# Designing a nanobody against the PhiH1 repressor

The target, PhiH1 repressor: MRLSGSWQSVWDDRILEWMRENEGTGTPKEVHDSGLVRVSRTQVGRRMKKLAENGLLTHVGNGAYVITDEGKAYLDEEYDAEEGVYINGSGPTEPSTSADAETNDV

The starting nanobody, numbered sequentially: QVQLVESGGGLVQPGGSLRLSCAASGFIGSLSSMGWYRQAPGKQRELVARFLSSRFTIYADSVKGRFTISGDNAKNTVYLQMNSLKPEDTAVYYCNAERYSRYYGGGAEQYWGQGTQVTVSS

Co-folded model of the target and the binder:
Amino acid sequence: MRLSGSWQSVWDDRILEWMRENEGTGTPKEVHDSGLVRVSRTQVGRRMKKLAENGLLTHVGNGAYVITDEGKAYLDEEYDAEEGVYINGSGPTEPSTSADAETNDV
Amino acid sequence: QVQLVESGGGLVQPGGSLRLSCAASGFIGSLSSMGWYRQAPGKQRELVARFLSSRFTIYADSVKGRFTISGDNAKNTVYLQMNSLKPEDTAVYYCNAERYSRYYGGGAEQYWGQGTQVTVSS
């Protein structure tokens, strides 16, 4: 069972699922036009903004959002959206100081 | 170990074309985006193009209409078709990959390739 946050609505999971199935990107218009949610385009936009405020999406400009590692982990029951923490230490690799992330420019 | 490997650079005449390729390996899961940056001698590294999905791409103004980025998220690959090349396009081109997470200060974890030289000269 997914650990949803008290801030979520019933449509949030469908939005995240659509995003994952669609290359990890989307706009409120695209999500609304998919027919997966039965709320207005404006309401879809409000939910996507709320999802971004809680770290499951990130806004990338021009009205577009990208699903984050946390959004994917939430769908896979690996992230607690209420507490904002990973379950069982399933988080992403360490921040940019990881040796695996270094390039010739650094 | 995560690695990004660029290919396709070289020497070309003004007005010519090149196609850059980048493949990422060693990742657990899919990347959030891939892109190309370039750095000319004595200048700061600048974004050239970023591929978020087949529906969302970003270009620097200086390359719009001349360069086309494409990708295959299932294979963690990205390509840059560079047409109508100019001497000012001369630079080392770096592949970049990003993974978006709330734990990176609202940004992304970034990975960089070794770079491939593009030289536009007659």

All structures and binding effects here are computed, and only experiments could confirm them.

## CDR2 and CDR3 at the target's strands and loops

Is binding lost with S30Y, L52A, Y100H and Y103M? Binder S30 hydrogen-bonds to target K72, L52 grazes the surface, Y100 lies against target T58, V60 and V66, and Y103 meets target P92.

Result: Yes, predicted binding declines sharply. No reliable pose emerges to show why.

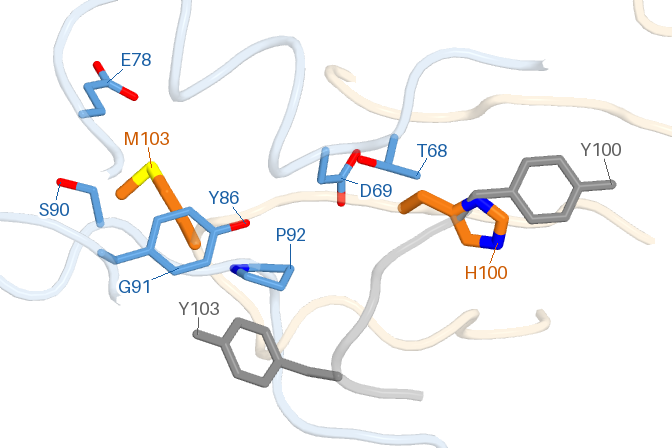
Y100H and Y103M on the parent's pose, with old side chains gray, new ones orange, and target residues including D69 and P92 blue. Each close-up shows one of several predicted models, with close polar atoms joined by dashes; the discussion ignores those that don't recur across predictions.

Would you rate L52N, R55N, E109L and Y111F as positive, negative or null for affinity? Binder R55 hydrogen-bonds to target N22 and T25 and pairs with E30; the other three make lighter contact.

Result: Strongly negative, the prediction says, with no dependable pose. Losing arginine's reach and charge may contribute.

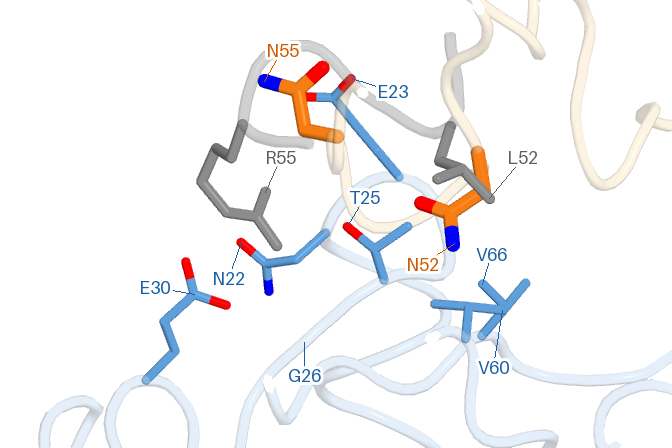
R55N and L52N on the parent's pose, near target T25, E30 and V60.

What happens to affinity with L52V, S54A, F56Y and Y100F? Binder S54 hydrogen-bonds to target E23, and F56 rests on target T25, T27, E30 and A64.

Result: Predicted affinity falls steeply. The replacements look conservative, and without a credible pose the cause stays unclear.

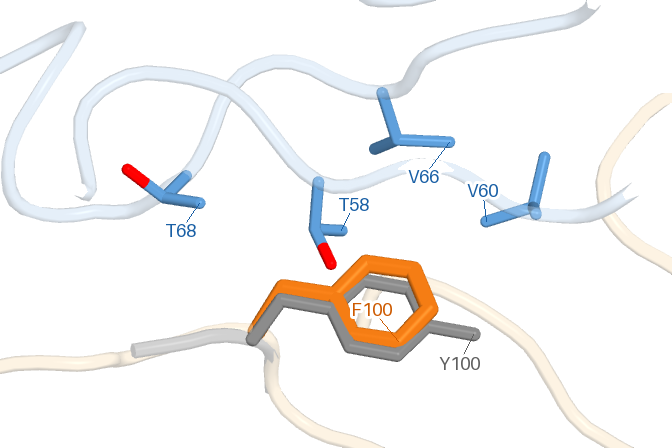
Y100F beside target T58, V60, V66 and T68.

## Around target E70 and the neighbouring strands

True or false: the design with S30H and S101K binds about as well as the parent sequence? The serines hydrogen-bond to target K72 and E70, respectively.

Result: False; it is predicted to bind worse. In a shifted pose, K101 forms a salt bridge with target D69, apparently too little to offset both lost bonds.

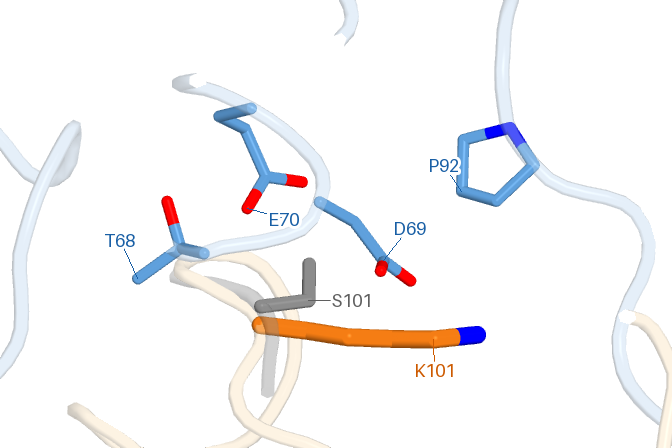
S101K near target D69 and E70.

Are R102L and Y103E a gain or a loss for binding? Binder R102 hydrogen-bonds to target E70 and Y79, while Y103 leans on target P92.

Result: A predicted loss. The pose moves, L102 keeps the backbone bond to target E70, and E103 reaches target T93. Losing the Y79 bond or adding negative charge near an acidic surface may hurt.

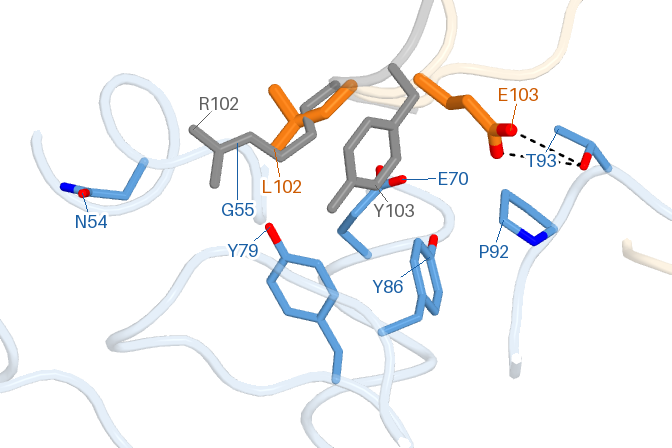
R102L and Y103E near target E70, Y79 and T93.

Do L52F and Y103R strengthen the binder's hold? Binder L52 only brushes target E23, T25, V60 and V66; Y103 contacts target P92.

Result: Yes, predicted binding strengthens, and this becomes the parent sequence. The pose adjusts, with F52 against target V60 and V66 and R103 hardly engaged. The larger ring probably covers those hydrophobic valines better.

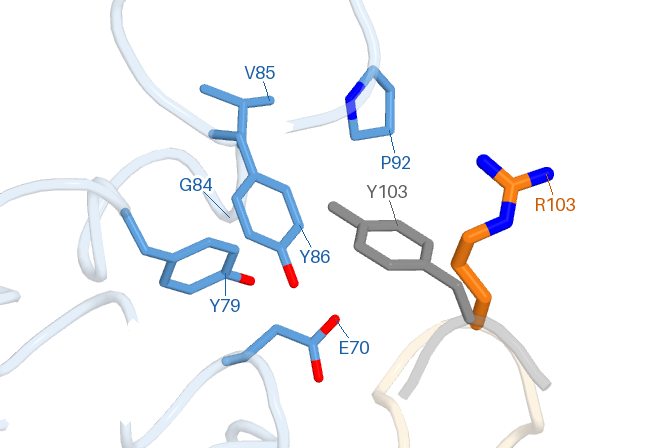
Y103R near target Y86 and P92.

Is binding lost with R55L and R102H? Binder R55 bonds to target N22, T25 and E30, and R102 now bonds to target N54 and E70.

Result: Yes, predicted binding declines greatly, leaving no trustworthy pose. Leucine cannot reproduce R55's polar network, a plausible cause.

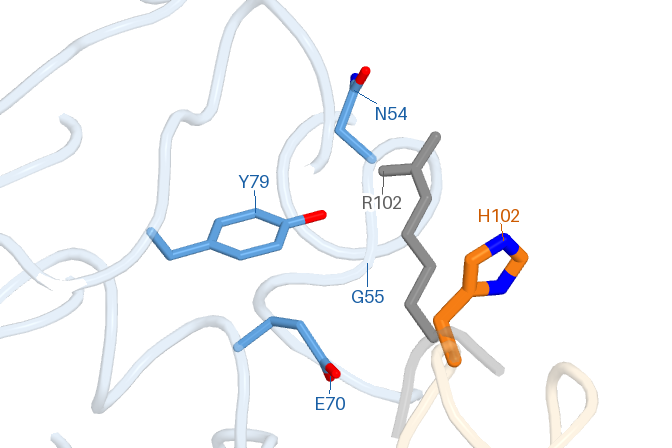
R102H on the parent's pose, near target N54 and E70.

Are F52R and R103F positive, negative or null for affinity? Binder F52 covers target V60 and V66, while R103 skims target P92.

Result: Very negative in the prediction. The pose is uncertain, but a charge would presumably suit those valines poorly.

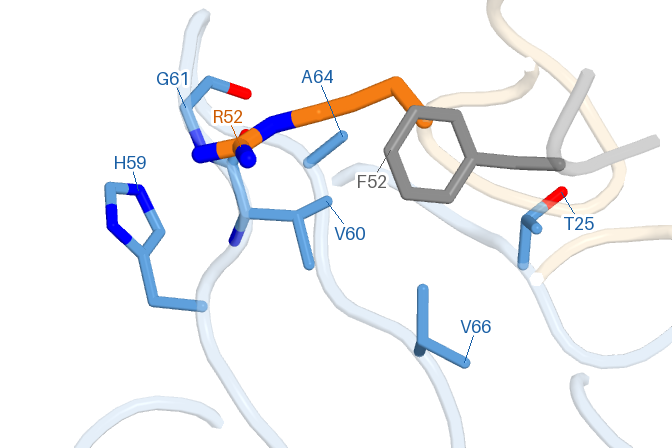
F52R on the parent's pose, near target V60 and V66.

What happens to affinity with S30D, S32Y, Y100R and G106T? Binder S30 bonds to target K72, S32 grazes target V66, and G106 has no lasting contact. Y100 covers the target's strands and bonds backbone to backbone with its D69.

Result: Predicted affinity falls substantially. The binder docks differently, with Y32 against target E23 and R100 away from the strands, perhaps because their hydrophobic surface disfavors charge.

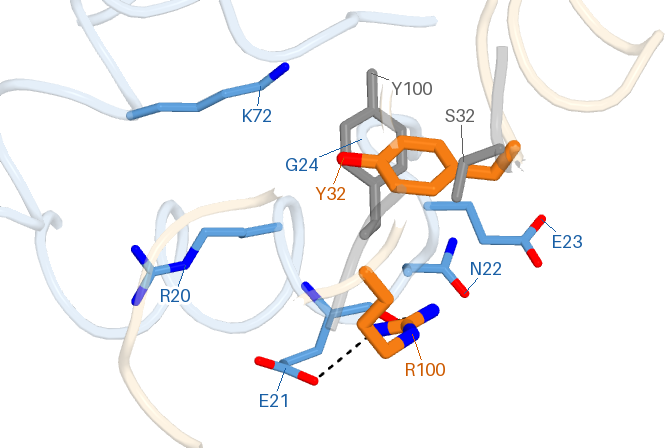
Y100R and S32Y near target E21 and E23, with the parent laid onto the new pose.

True or false: the design with S101A and R102F binds about as well as the parent sequence? Both original residues hydrogen-bond to target E70, and R102 also to target N54.

Result: True, about equally by prediction, so the parent sequence stays. A101 meets target D69, F102 retains the backbone bond, and R103 engages target E70 and Y86. These contacts may balance the lost side-chain bonds.

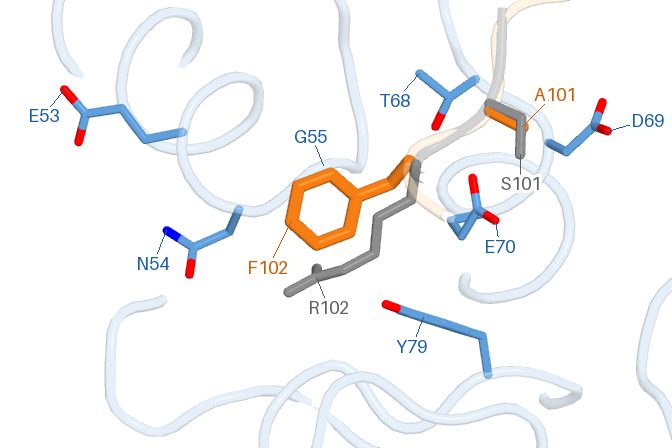
R102F and S101A near target N54, D69 and E70.

Would you call F56Q and Y100T a gain or a loss? Binder F56 sits on target V60 and A64, and Y100 on target T58, V60, V66 and T68.

Result: A large predicted loss, without a convincing pose. Two smaller, polar side chains probably cover this patch poorly.

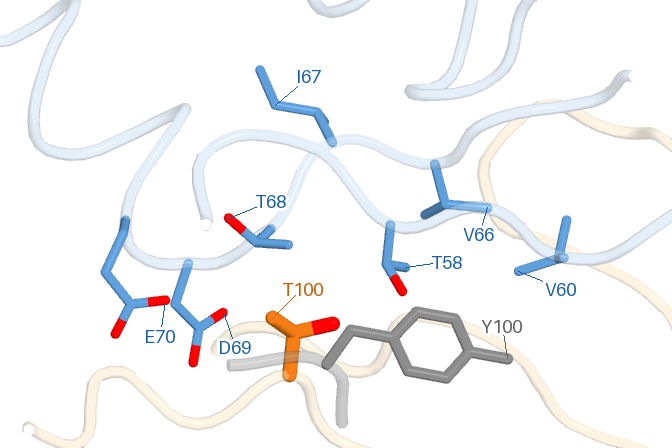
Y100T on the parent's pose, near target T58, V60 and V66.

## CDR1 alongside the other binding loops

Do L31S and R102V strengthen the binder's hold? Binder L31 makes no stable contact, while R102 bonds to target N54 and E70.

Result: Yes, modelled binding strengthens, and both replacements carry forward. In a shifted pose, S31 hydrogen-bonds to target I67, T68, D69 and K72, and S30 gains bonds to target D69. V102 keeps its backbone bond. A small polar residue may let CDR1 settle closer, though neither replacement is tested alone.

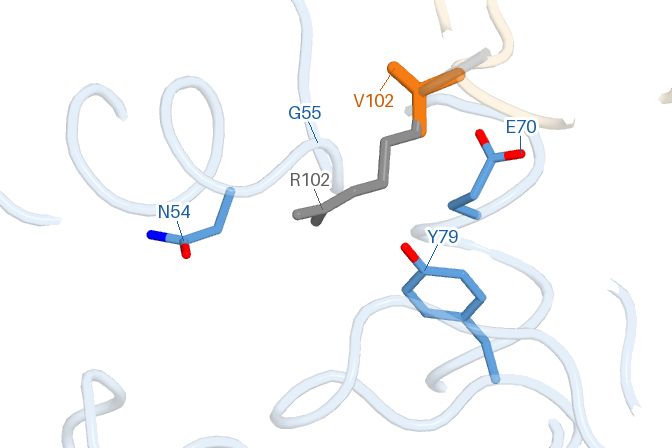
R102V near target G55 and E70.

Is binding lost with G29D, S30G, Y100S and V102L? Binder G29 grazes target D69, S30 bonds to target D69 and K72, Y100 covers the strands, and V102 meets target G55 and E70.

Result: Yes, predicted binding declines steeply. The pose moves, G30 disengages and S31 loses several contacts. S100 and L102 keep their backbone bonds, so the cost probably lies in CDR1 and the uncovered strands.

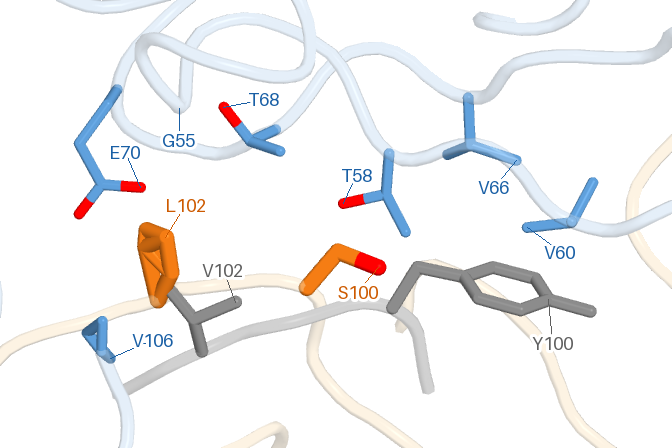
Y100S and V102L near target V66, T68 and E70.

How would you rate F52L and S54D: positive, negative or null? Binder F52 covers target V60 and V66, and S54 bonds to target E23.

Result: Negative, as computed. L52 loses its packing against target V66, and D54 faces the like charge of target E23. A new salt bridge from binder R55 to E23 seemingly fails to compensate.

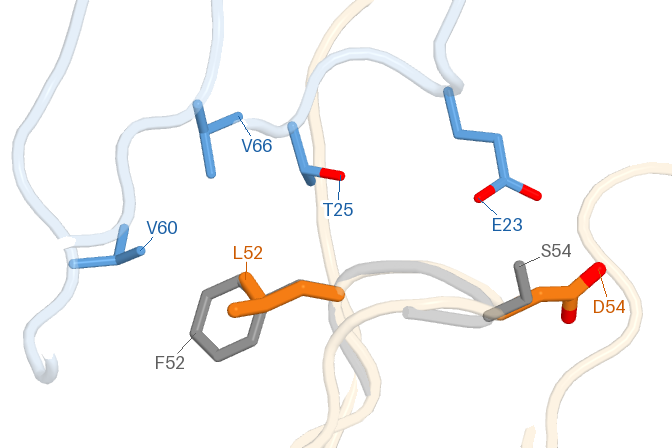
F52L and S54D near target E23, V60 and V66.

What happens to affinity with S31G and R103Y? Binder S31 bonds along target I67 to D69 and to K72; R103 brushes target E70 and Y86.

Result: Predicted affinity holds steady, and the parent sequence remains. As the pose shifts, CDR1 sheds bonds while Y103 nestles against target Y79, V85, Y86 and P92, possibly an even trade.

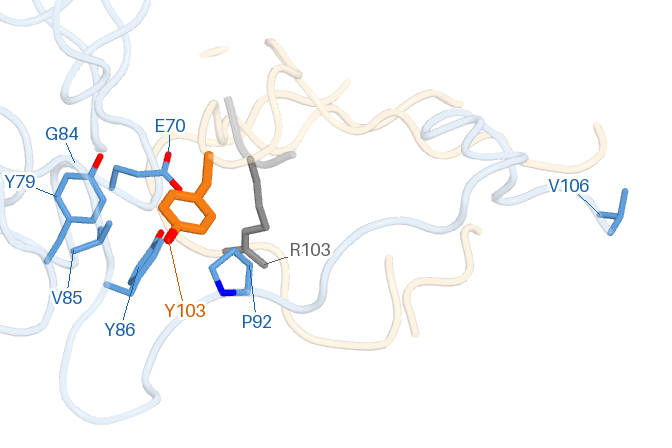
R103Y near target Y79, V85, Y86 and P92.

True or false: the design with F56L, Y100M, V102R and Y104R binds about as well as the parent sequence? Binder F56 and Y100 cover the strands, V102 meets target G55 and E70, and Y104 has no consistent partner.

Result: False; it is predicted to bind better and is kept. With the pose adjusted, L56 touches target T25 and A64, and M100 retains target V66 and D69. R102 hydrogen-bonds to target Y79, and both arginines to target G84's backbone. These bonds may outweigh the reduced packing, though individual contributions are unresolved.

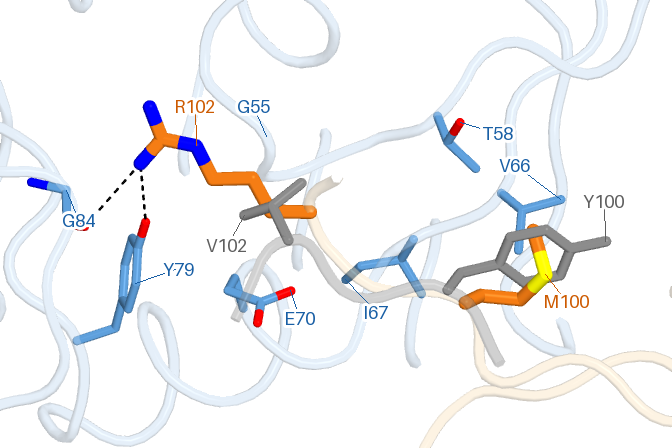
Y100M and V102R near target V66, E70, Y79 and G84.

## The whole interface

This last design is the best, predicted to bind far better than the start: QVQLVESGGGLVQPGGSLRLSCAASGFIGSSSSMGWYRQAPGKQRELVARFFSSRLTIYADSVKGRFTISGDNAKNTVYLQMNSLKPEDTAVYYCNAERMSRRRGGGAEQYWGQGTQVTVSS

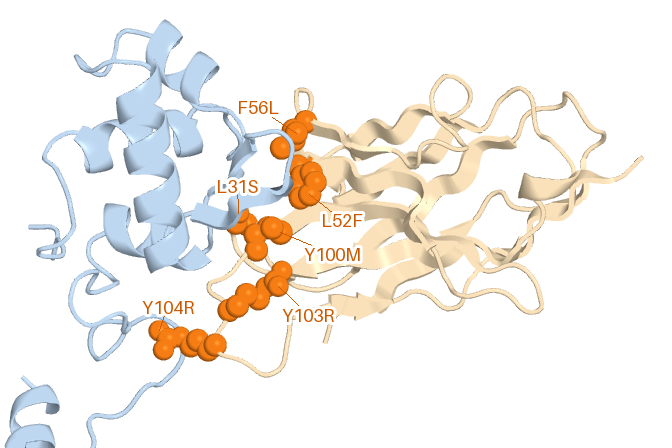
The final complex, target pale blue and binder pale orange, with side chains changed from the start as orange spheres.

The predictions favor hydrophobic cover for target V60, A64 and V66: phenylalanine at binder position 52, with leucine or phenylalanine at 56 and methionine or tyrosine at 100.

Around that patch they favor polar contacts. Binder S30 and S31 engage target D69 and its neighbours, S53, S54 and R55 hold target E23, T25 and E30, and R99 pairs with target D69. The backbones of binder positions 100 and 102 bond to target D69 and E70. Position 102 accepts several side chains, though arginines there and at 104 also reach target G84.

Designs fare worse in the predictions when they replace binder S30 or R55, put an acid at 54, shrink 52, or place small polar or charged residues over the target's valines. These replacements all come in combinations, so each warning remains an inference.